Designing an antibody Fv against lymphocyte antigen 75

The target is a C-type lectin domain of human lymphocyte antigen 75.

Target sequence: QFGSCYQFNTQTALSWKEAYVSCQNQGADLLSINSAAELTYLKEKEGIAKIFWIGLNQLYSARGWEWSDHKPLNFLNWDPDRPSAPTIGGSSCARMDAESGLWQSFSCEAQLPYVCR

Starting Fv, with each chain numbered sequentially (H: marks heavy, L: light, and target residues have no prefix): VH: EVQLLESGGGLVQPGGSLRLSCAASGFTISDYAMSWVRQAPGKGLEWVSSIEAVEATTYYADSVKGRFTISRDNSKNTLYLQMNSLRAEDTAVYYCARSTPELGGYLDALDVWGQGTTVTVSS VL: QAVLTQPASLSASPGASASLTCTLRSGISVDRRRIYWYQQKPGSPPQYLLRYISDSAKQQGSGVPSRFSGSKDASANAGILLISGLQSEDEADYYCMIILNYRGVFGGGTKLTVL

Predicted structure:
Amino acid sequence: QFGSCYQFNTQTALSWKEAYVSCQNQGADLLSINSAAELTYLKEKEGIAKIFWIGLNQLYSARGWEWSDHKPLNFLNWDPDRPSAPTIGGSSCARMDAESGLWQSFSCEAQLPYVCR
Amino acid sequence: EVQLLESGGGLVQPGGSLRLSCAASGFTISDYAMSWVRQAPGKGLEWVSSIEAVEATTYYADSVKGRFTISRDNSKNTLYLQMNSLRAEDTAVYYCARSTPELGGYLDALDVWGQGTTVTVSS
Amino acid sequence: QAVLTQPASLSASPGASASLTCTLRSGISVDRRRIYWYQQKPGSPPQYLLRYISDSAKQQGSGVPSRFSGSKDASANAGILLISGLQSEDEADYYCMIILNYRGVFGGGTKLTVL
């Protein structure tokens, strides 16, 4: 749906970079979320992990937040309780809470499920 | 059984120091965000401080920032609150609380509470 | 000026419903924000009741009866705790909480009396 096939990796937890490489090795990208409709679809998907990596990252602090698949960052859904900010050292990655649909910055070294597209 | 047990409260003069301890059992403390919440006599709840899981990032209420330090000792499965430069308004029951794990390592619903330890700051 | 405002007291009859409000300060929207509720009986620590964002994003605390539920009144910028079928054991203090910039914030609490 939305012109793409989704791969929901619920049984494997990887760091953000490992998840990125895993998606690339399968000919896919870490998930980008580009519309409210796509967000709603993902929130309602059965079997999706409660918390998972998305492709949003600030690995290079000079470039700001960006999707790893290089799509425009036109749609935002940051958790209002935890506004996005770089970690000490200038790099962060984003995860999504499936229940709320909200995105949170988090340490890129944490091991989480992930979604490829 | 998941349990939290606070200790270290007592009577102290203004300007003094105390260290509160919170022994956790039934879970690994570093896997959860942990908090201190206080309640002055006859008053409501006031969030004091939290420490995130894993990376141990700390946050403080403005009323205690610079005077209180939250920390944990993972080998003893124990949370601490070092309280310095104590004031009369710090008089309260201090509760240790654990966040539900649903947001991973962030402060969330405080689903497990200890019984509290009383700190009285009085000359 | 308080971040969260709760009425100091509320009375209701056994078997009725009580609606407890938690109003957020102007400039802090209730929209898409988690509202947490706690119950505290005299001499005891607080107990987590529930968290509410929306009907599709909510959580009941372990062992909390379904007669406790959350909602929001967007026009009043408020979270609401609804307690239906009131019982004498529901007489307690009730606190709302939000998280603001990684930090917890409690309301002043409402003392519910069941008469």

Nothing here was measured; all structures and outcomes are computed predictions.

1. H:glutamate 102 to phenylalanine, L:arginine 32 to threonine and L:alanine 57 to arginine: a probable large impairment of binding. In the starting design, L:Arg32 hydrogen-bonds to Asn77, L:Ala57 rests against Glu99 and H:Glu102 grazes Lys50. The candidate cannot be placed reliably on the target, so the cause is unclear.

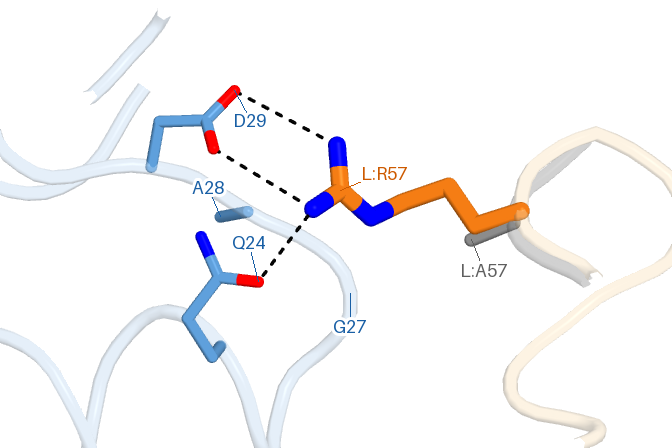
L:alanine 57 to arginine near Gln24 and Asp29, with the old binder overlaid on the new pose (old side chain gray, new orange, target blue). Here and below, any dashes link polar atoms that lie close in one sampled model; a bond that most other predictions lack is treated as absent in the text.

2. H:glycine 104 to phenylalanine, L:asparagine 101 to aspartate and L:tyrosine 102 to glutamine are evaluated together, and the prediction is strongly unfavorable. Both light-chain residues originally make backbone hydrogen bonds with Asp81. A new acid there might be repelled, but no dependable structure confirms it.

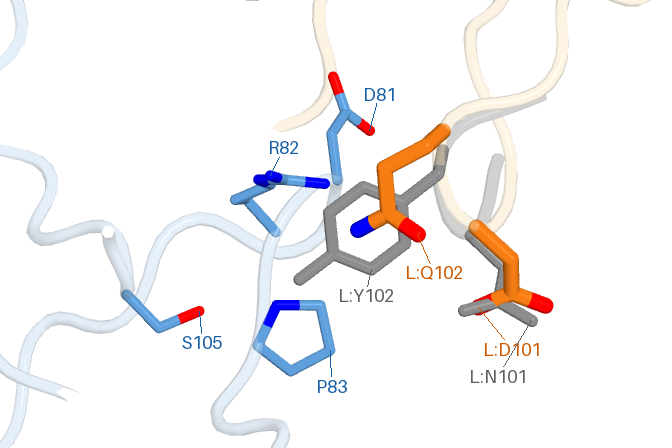
L:tyrosine 102 to glutamine and L:asparagine 101 to aspartate, with Asp81, Arg82 and Pro83.

3. For H:glutamate 102 to lysine, H:glycine 104 to aspartate and L:alanine 57 to serine, predicted binding holds steady. H:Asp104 forms salt bridges with Arg82 and Arg95, and L:Ser57 hydrogen-bonds to Glu99. Losses may offset these gains, as H:Glu55 releases Ser107 and H:Tyr106 leaves Phe106.

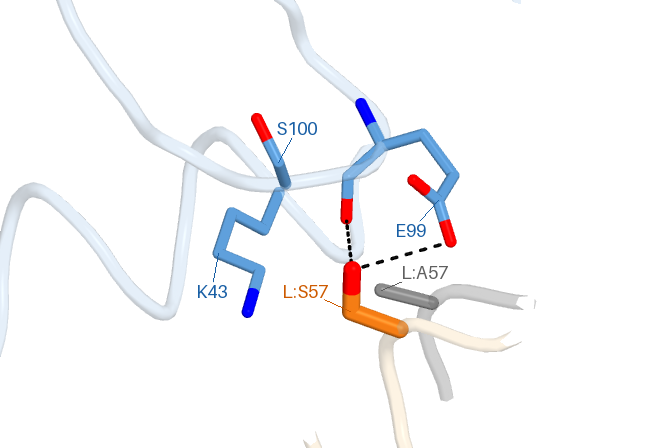
L:alanine 57 to serine, with Lys43, Glu99 and Ser100.

4. H:tyrosine 106 to tryptophan, L:arginine 32 to methionine and L:leucine 100 to asparagine are predicted to leave binding about unchanged. Tryptophan keeps the tyrosine's packing against Arg82, Arg95, Gln104 and Phe106 but loses its hydrogen bond to the Ser105 backbone. L:Met32 trades the Asn77 bond for contact with the target's Leu102.

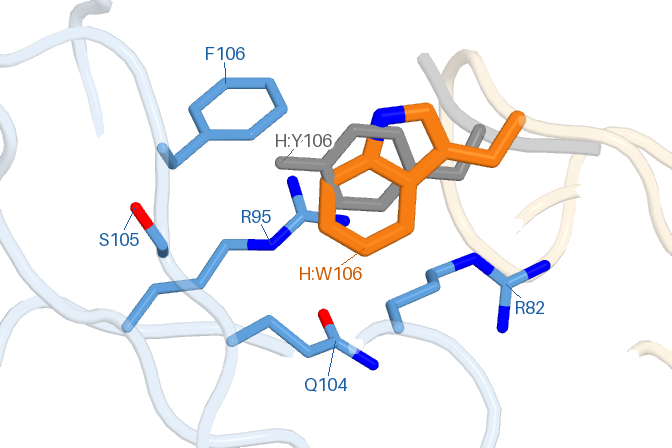
H:tyrosine 106 to tryptophan, with Arg82, Arg95 and Phe106.

5. With H:serine 30 to lysine, L:isoleucine 99 to leucine and L:tyrosine 102 to asparagine, modelled binding about equals that of the starting design. L:Leu99 keeps Asp81 but loses Arg82, L:Asn102 only grazes both, and H:Lys30 makes no lasting contact. These lost contacts apparently cost little.

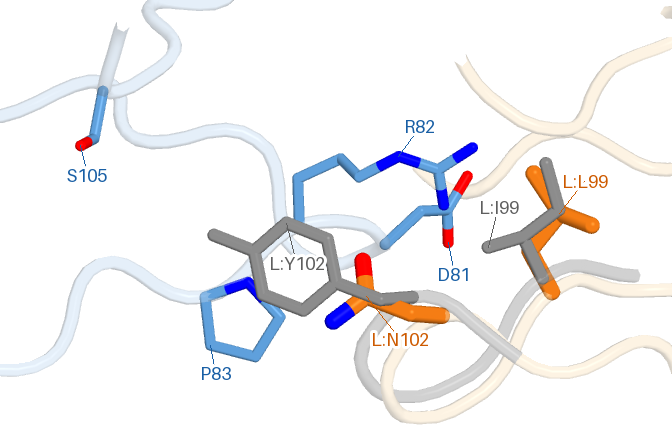
L:tyrosine 102 to asparagine and L:isoleucine 99 to leucine, with Asp81 and Arg82.

6. Introducing H:valine 54 to tyrosine, H:threonine 57 to arginine and L:tyrosine 102 to aspartate slightly increases predicted affinity, making this the best design so far. L:Asp102 exchanges the tyrosine's packing and hydrogen bonds for a salt bridge with Arg82. That pairing plausibly helps, since the new heavy-chain residues hardly reach the target, though it is not tested alone.

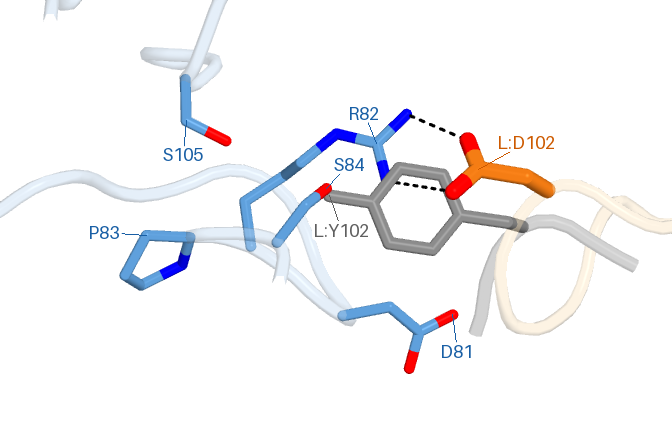
L:tyrosine 102 to aspartate, with Asp81, Arg82 and Pro83.

7. H:arginine 57 to threonine, H:glycine 104 to proline and L:leucine 100 to glutamine: a probable improvement, and all three carry forward. Where glycine made only glancing contact, H:Pro104 sits against Ile51 and takes over the backbone hydrogen bond to Arg95 from H:Leu103. Proline may also stiffen the loop. The other substitutions change little at the interface.

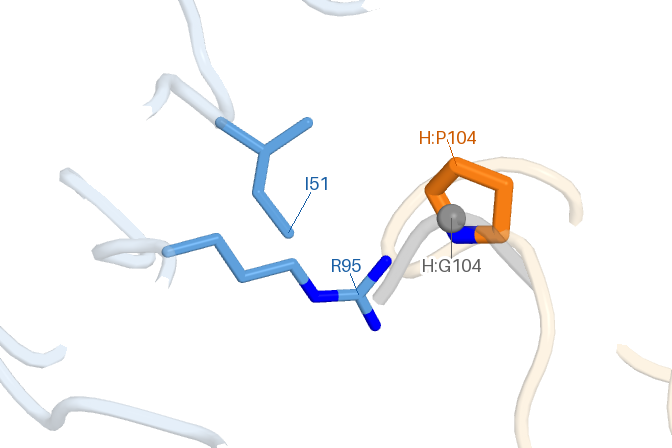
H:glycine 104 to proline, with Ile51 and Arg95.

8. H:glutamate 55 to histidine, H:threonine 57 to leucine and L:asparagine 101 to tyrosine are assessed, and the computed call is neutral. Histidine preserves the hydrogen bond to Ser107, and H:Leu57 stays unengaged. L:Tyr101 still bonds to Asp81 through its backbone, which may explain the tolerance for a larger side chain.

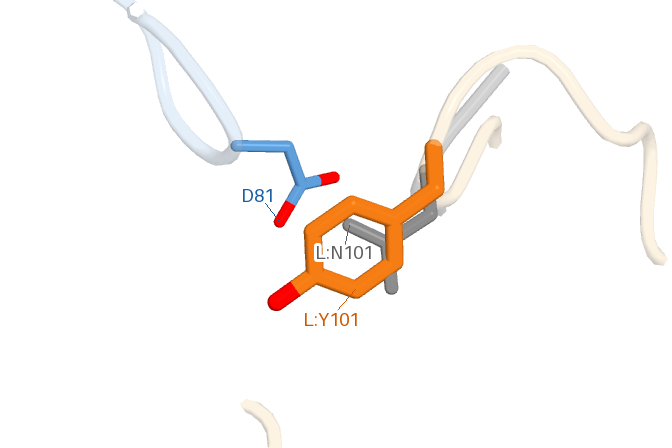
L:asparagine 101 to tyrosine, with Asp81.

9. For H:proline 104 to valine, L:arginine 51 to histidine and L:aspartate 102 to tyrosine, predicted binding is much lower. The candidate removes the proline and the salt-bridge partners of Glu99 and Arg82. Without a trustworthy model of the complex, these losses cannot be separated.

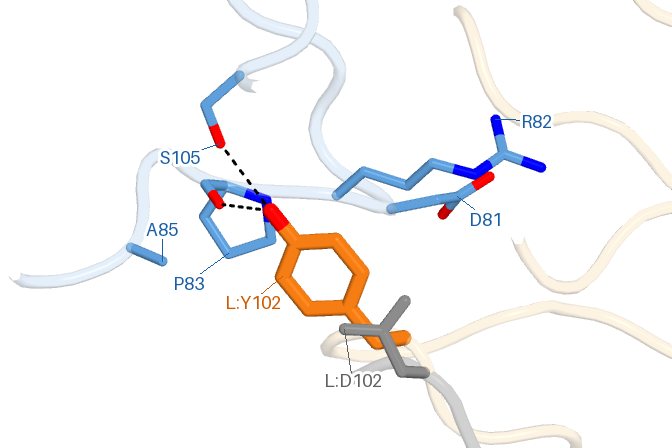
L:aspartate 102 to tyrosine, with Asp81, Arg82 and Pro83.

10. H:tyrosine 106 to tryptophan, L:arginine 33 to tryptophan and L:glutamine 100 to histidine are predicted to weaken binding greatly. The new contacts are uncertain. Because candidate 4 tolerates H:Trp106, suspicion falls more on losing the salt bridge between L:Arg33 and Asp81.

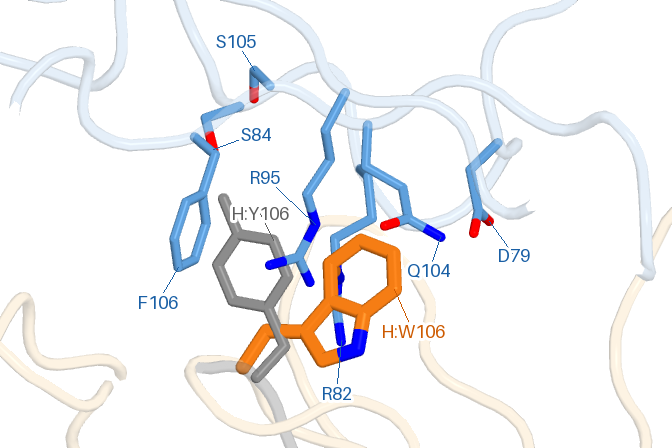
H:tyrosine 106 to tryptophan, with Arg82, Gln104 and Phe106.

11. With H:proline 104 to methionine, H:tyrosine 106 to glutamine and L:arginine 34 to threonine, modelled binding comes out far weaker than for the best design so far. No reliable arrangement emerges. Removing the well-packed aromatic ring, the proline and the salt bridges from L:Arg34 to Asp79 and Asp97 probably strips away too much.

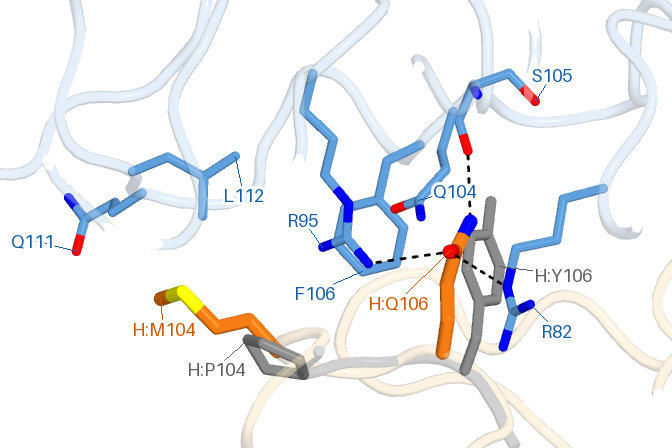
H:tyrosine 106 to glutamine and H:proline 104 to methionine, with Arg82, Arg95 and Phe106.

12. Introducing H:leucine 103 to glutamate, H:proline 104 to glutamate and L:aspartate 102 to tryptophan decreases predicted affinity. H:Glu103 pairs with Lys50, and H:Glu104 with Arg82 and Arg95. However, H:Glu104 also approaches the like-charged Asp97, which loses L:Arg34, and L:Trp102 replaces a salt bridge to Arg82 with packing. The new charge pairs seem not to cover those costs.

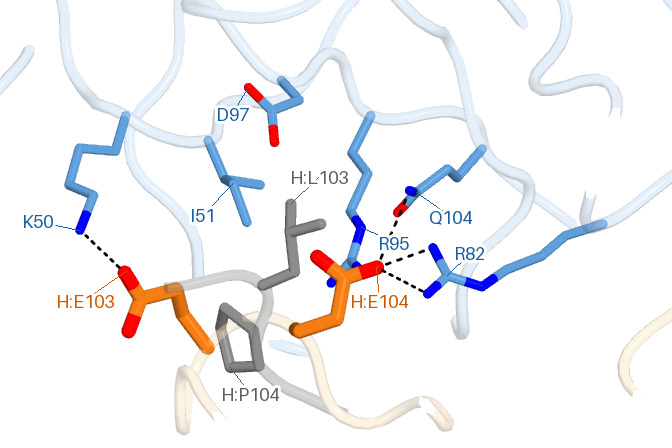
H:leucine 103 and H:proline 104 to glutamate, with Lys50, Arg82, Arg95 and Asp97.

13. H:leucine 103 to aspartate, L:arginine 32 to methionine and L:lysine 58 to serine: a probable severe impairment. Beforehand, H:Leu103 lies against Asp97, and L:Arg32 contacts Trp78 and Pro80. An aspartate facing Asp97 could be repelled, although the predicted complex is too uncertain to show it.

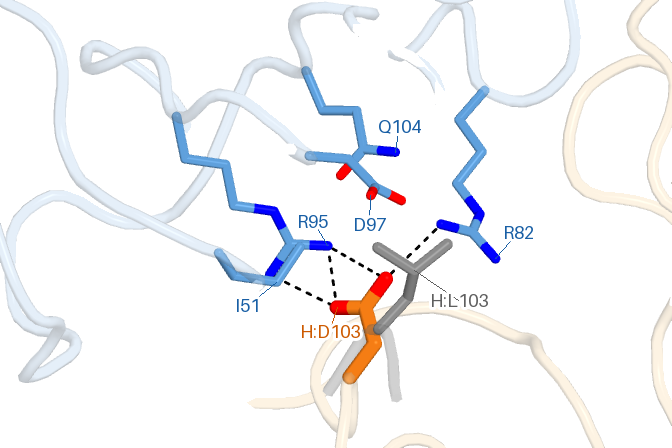
H:leucine 103 to aspartate, with Ile51, Arg95 and Asp97.

14. H:alanine 56 to glycine, H:leucine 103 to isoleucine and L:aspartate 102 to asparagine are evaluated, and the prediction is strongly unfavorable. H:Ile103 merely brushes Asp97, perhaps because it branches closer to the backbone than leucine. L:Asn102 touches Arg82 but lacks the charge for a salt bridge. H:Gly56 has no stable contact.

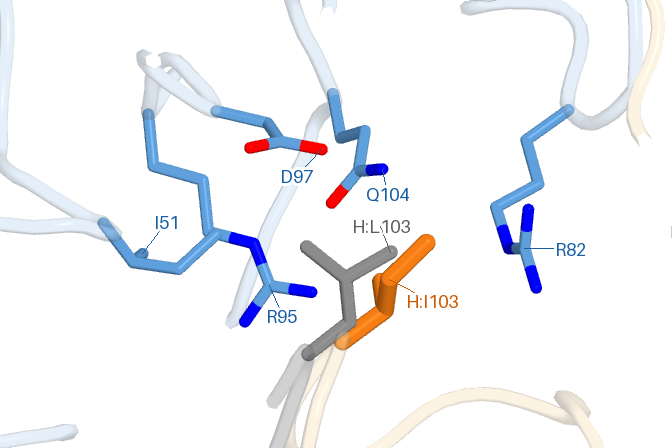
H:leucine 103 to isoleucine, with Arg82, Arg95 and Asp97.

15. For H:tyrosine 54 to valine, H:leucine 103 to isoleucine and H:proline 104 to leucine, expected binding is much lower. H:Val54 gains contact with Phe106, but H:Ile103 again sits loosely, and H:Leu104 keeps the Arg95 bond without packing against Ile51. The salt bridge from L:Arg33 to Asp81 also disappears.

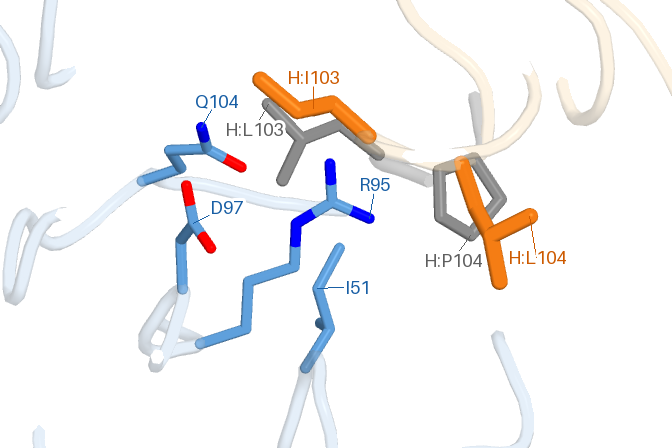
H:leucine 103 to isoleucine and H:proline 104 to leucine, with Ile51, Arg95 and Asp97.

16. H:threonine 57 to arginine, H:glutamate 102 to aspartate and L:isoleucine 53 to leucine are predicted to strengthen binding slightly, giving a new best design so far. The shorter H:Asp102 keeps the salt bridge to Lys50 and adds packing there, L:Leu53 settles against Ser100, and H:Arg57 skims Thr87, Gly90 and Ser91. The closer fit may outweigh losing the salt bridge between L:Arg51 and Glu99.

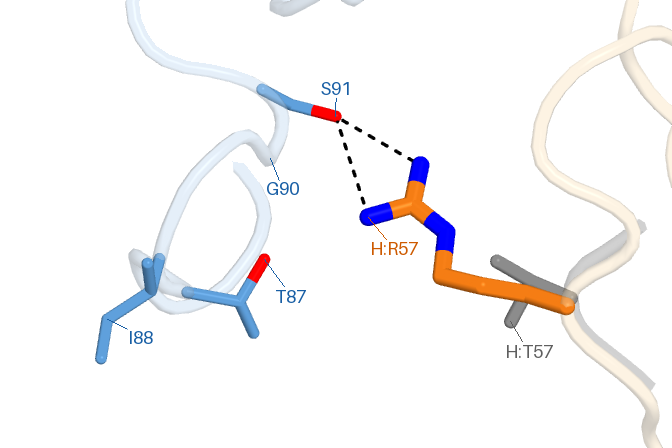
H:threonine 57 to arginine, with Thr87, Gly90 and Ser91.

17. With L:aspartate 31 to glycine, L:alanine 57 to serine and L:glutamine 100 to leucine, computed binding about matches the best design so far. Serine, also small, fits against Glu99 and Ser100 as alanine does. The other two positions have little or no target contact in either form.

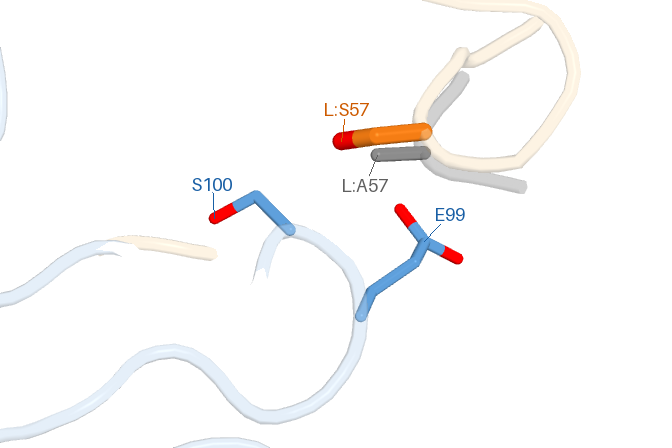
L:alanine 57 to serine, with Glu99 and Ser100.

18. Introducing H:arginine 57 to threonine, H:aspartate 102 to glutamate and H:aspartate 111 to glutamate leaves predicted affinity essentially unchanged. H:Glu102 still pairs with Lys50, while H:Thr57 and H:Glu111 make no lasting contact. Either acid appears to suit Lys50, and the arginine's light touch seems dispensable.

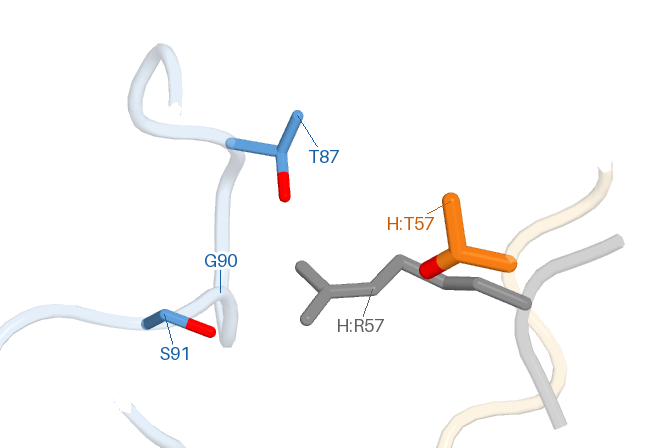
H:arginine 57 to threonine, with Thr87, Gly90 and Ser91.

19. H:arginine 57 to threonine, H:leucine 103 to isoleucine and L:aspartate 102 to asparagine: a probable impairment. As in candidate 14, packing against Asp97 loosens and the salt bridge to Arg82 goes. L:Arg34 also loses Asp97. Since candidate 18 tolerates H:Thr57, the other two substitutions are the likelier causes.

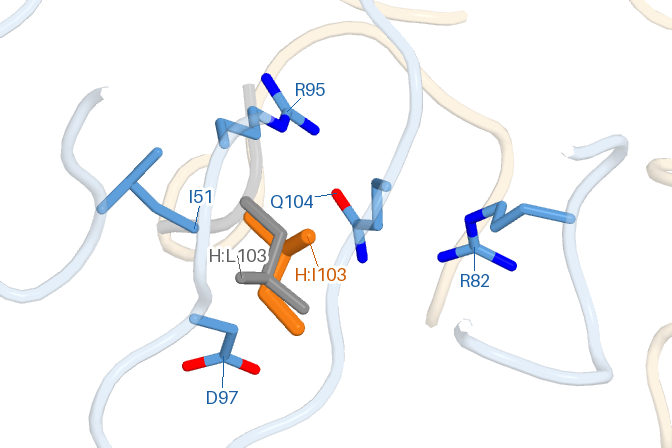
H:leucine 103 to isoleucine, with Ile51, Arg95 and Asp97.

The overall best is candidate 16, predicted to bind far better than the start, with moderate confidence in its interface. It carries H:Tyr54, H:Arg57, H:Asp102, H:Pro104, L:Leu53, L:Gln100 and L:Asp102.

Final sequence: VH: EVQLLESGGGLVQPGGSLRLSCAASGFTISDYAMSWVRQAPGKGLEWVSSIEAYEARTYYADSVKGRFTISRDNSKNTLYLQMNSLRAEDTAVYYCARSTPDLPGYLDALDVWGQGTTVTVSS VL: QAVLTQPASLSASPGASASLTCTLRSGISVDRRRIYWYQQKPGSPPQYLLRYLSDSAKQQGSGVPSRFSGSKDASANAGILLISGLQSEDEADYYCMIIQNDRGVFGGGTKLTVL

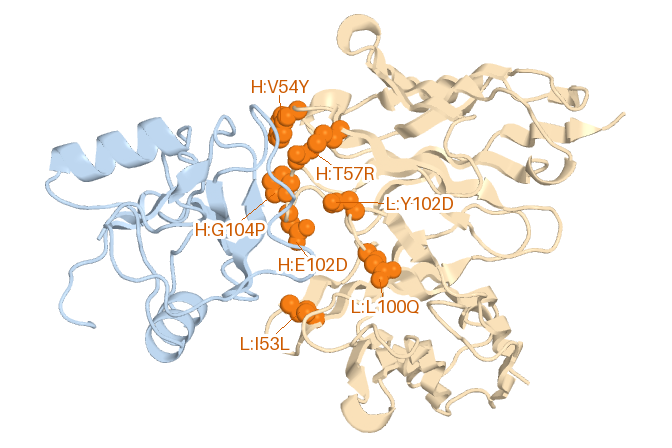
The final complex, with the target pale blue, the binder pale orange and side chains changed from the start as orange spheres.

Because substitutions always come in groups, this target's preferences at single positions are inferences. On the light chain, the predictions favor complementary charges: L:Arg33 facing Asp81, L:Arg34 facing Asp79 and Asp97, and L:Asp102 facing Arg82. A small residue, alanine or serine, suits L:57 beside Glu99 and Ser100.

On the heavy chain, they favor an acid at H:102 for Lys50, leucine at H:103 against Asp97, and proline at H:104 with its backbone bonded to Arg95. H:106 appears to need an aromatic ring against Arg82 and Phe106, and tyrosine adds a bond to Ser105. H:55, H:57 and L:100 look more forgiving.

The predictions argue against removing those light-chain charges, giving up H:Pro104, or replacing H:Leu103, even with isoleucine. They also discourage crowding acids near Asp97, where extra salt bridges do not translate into stronger modelled binding.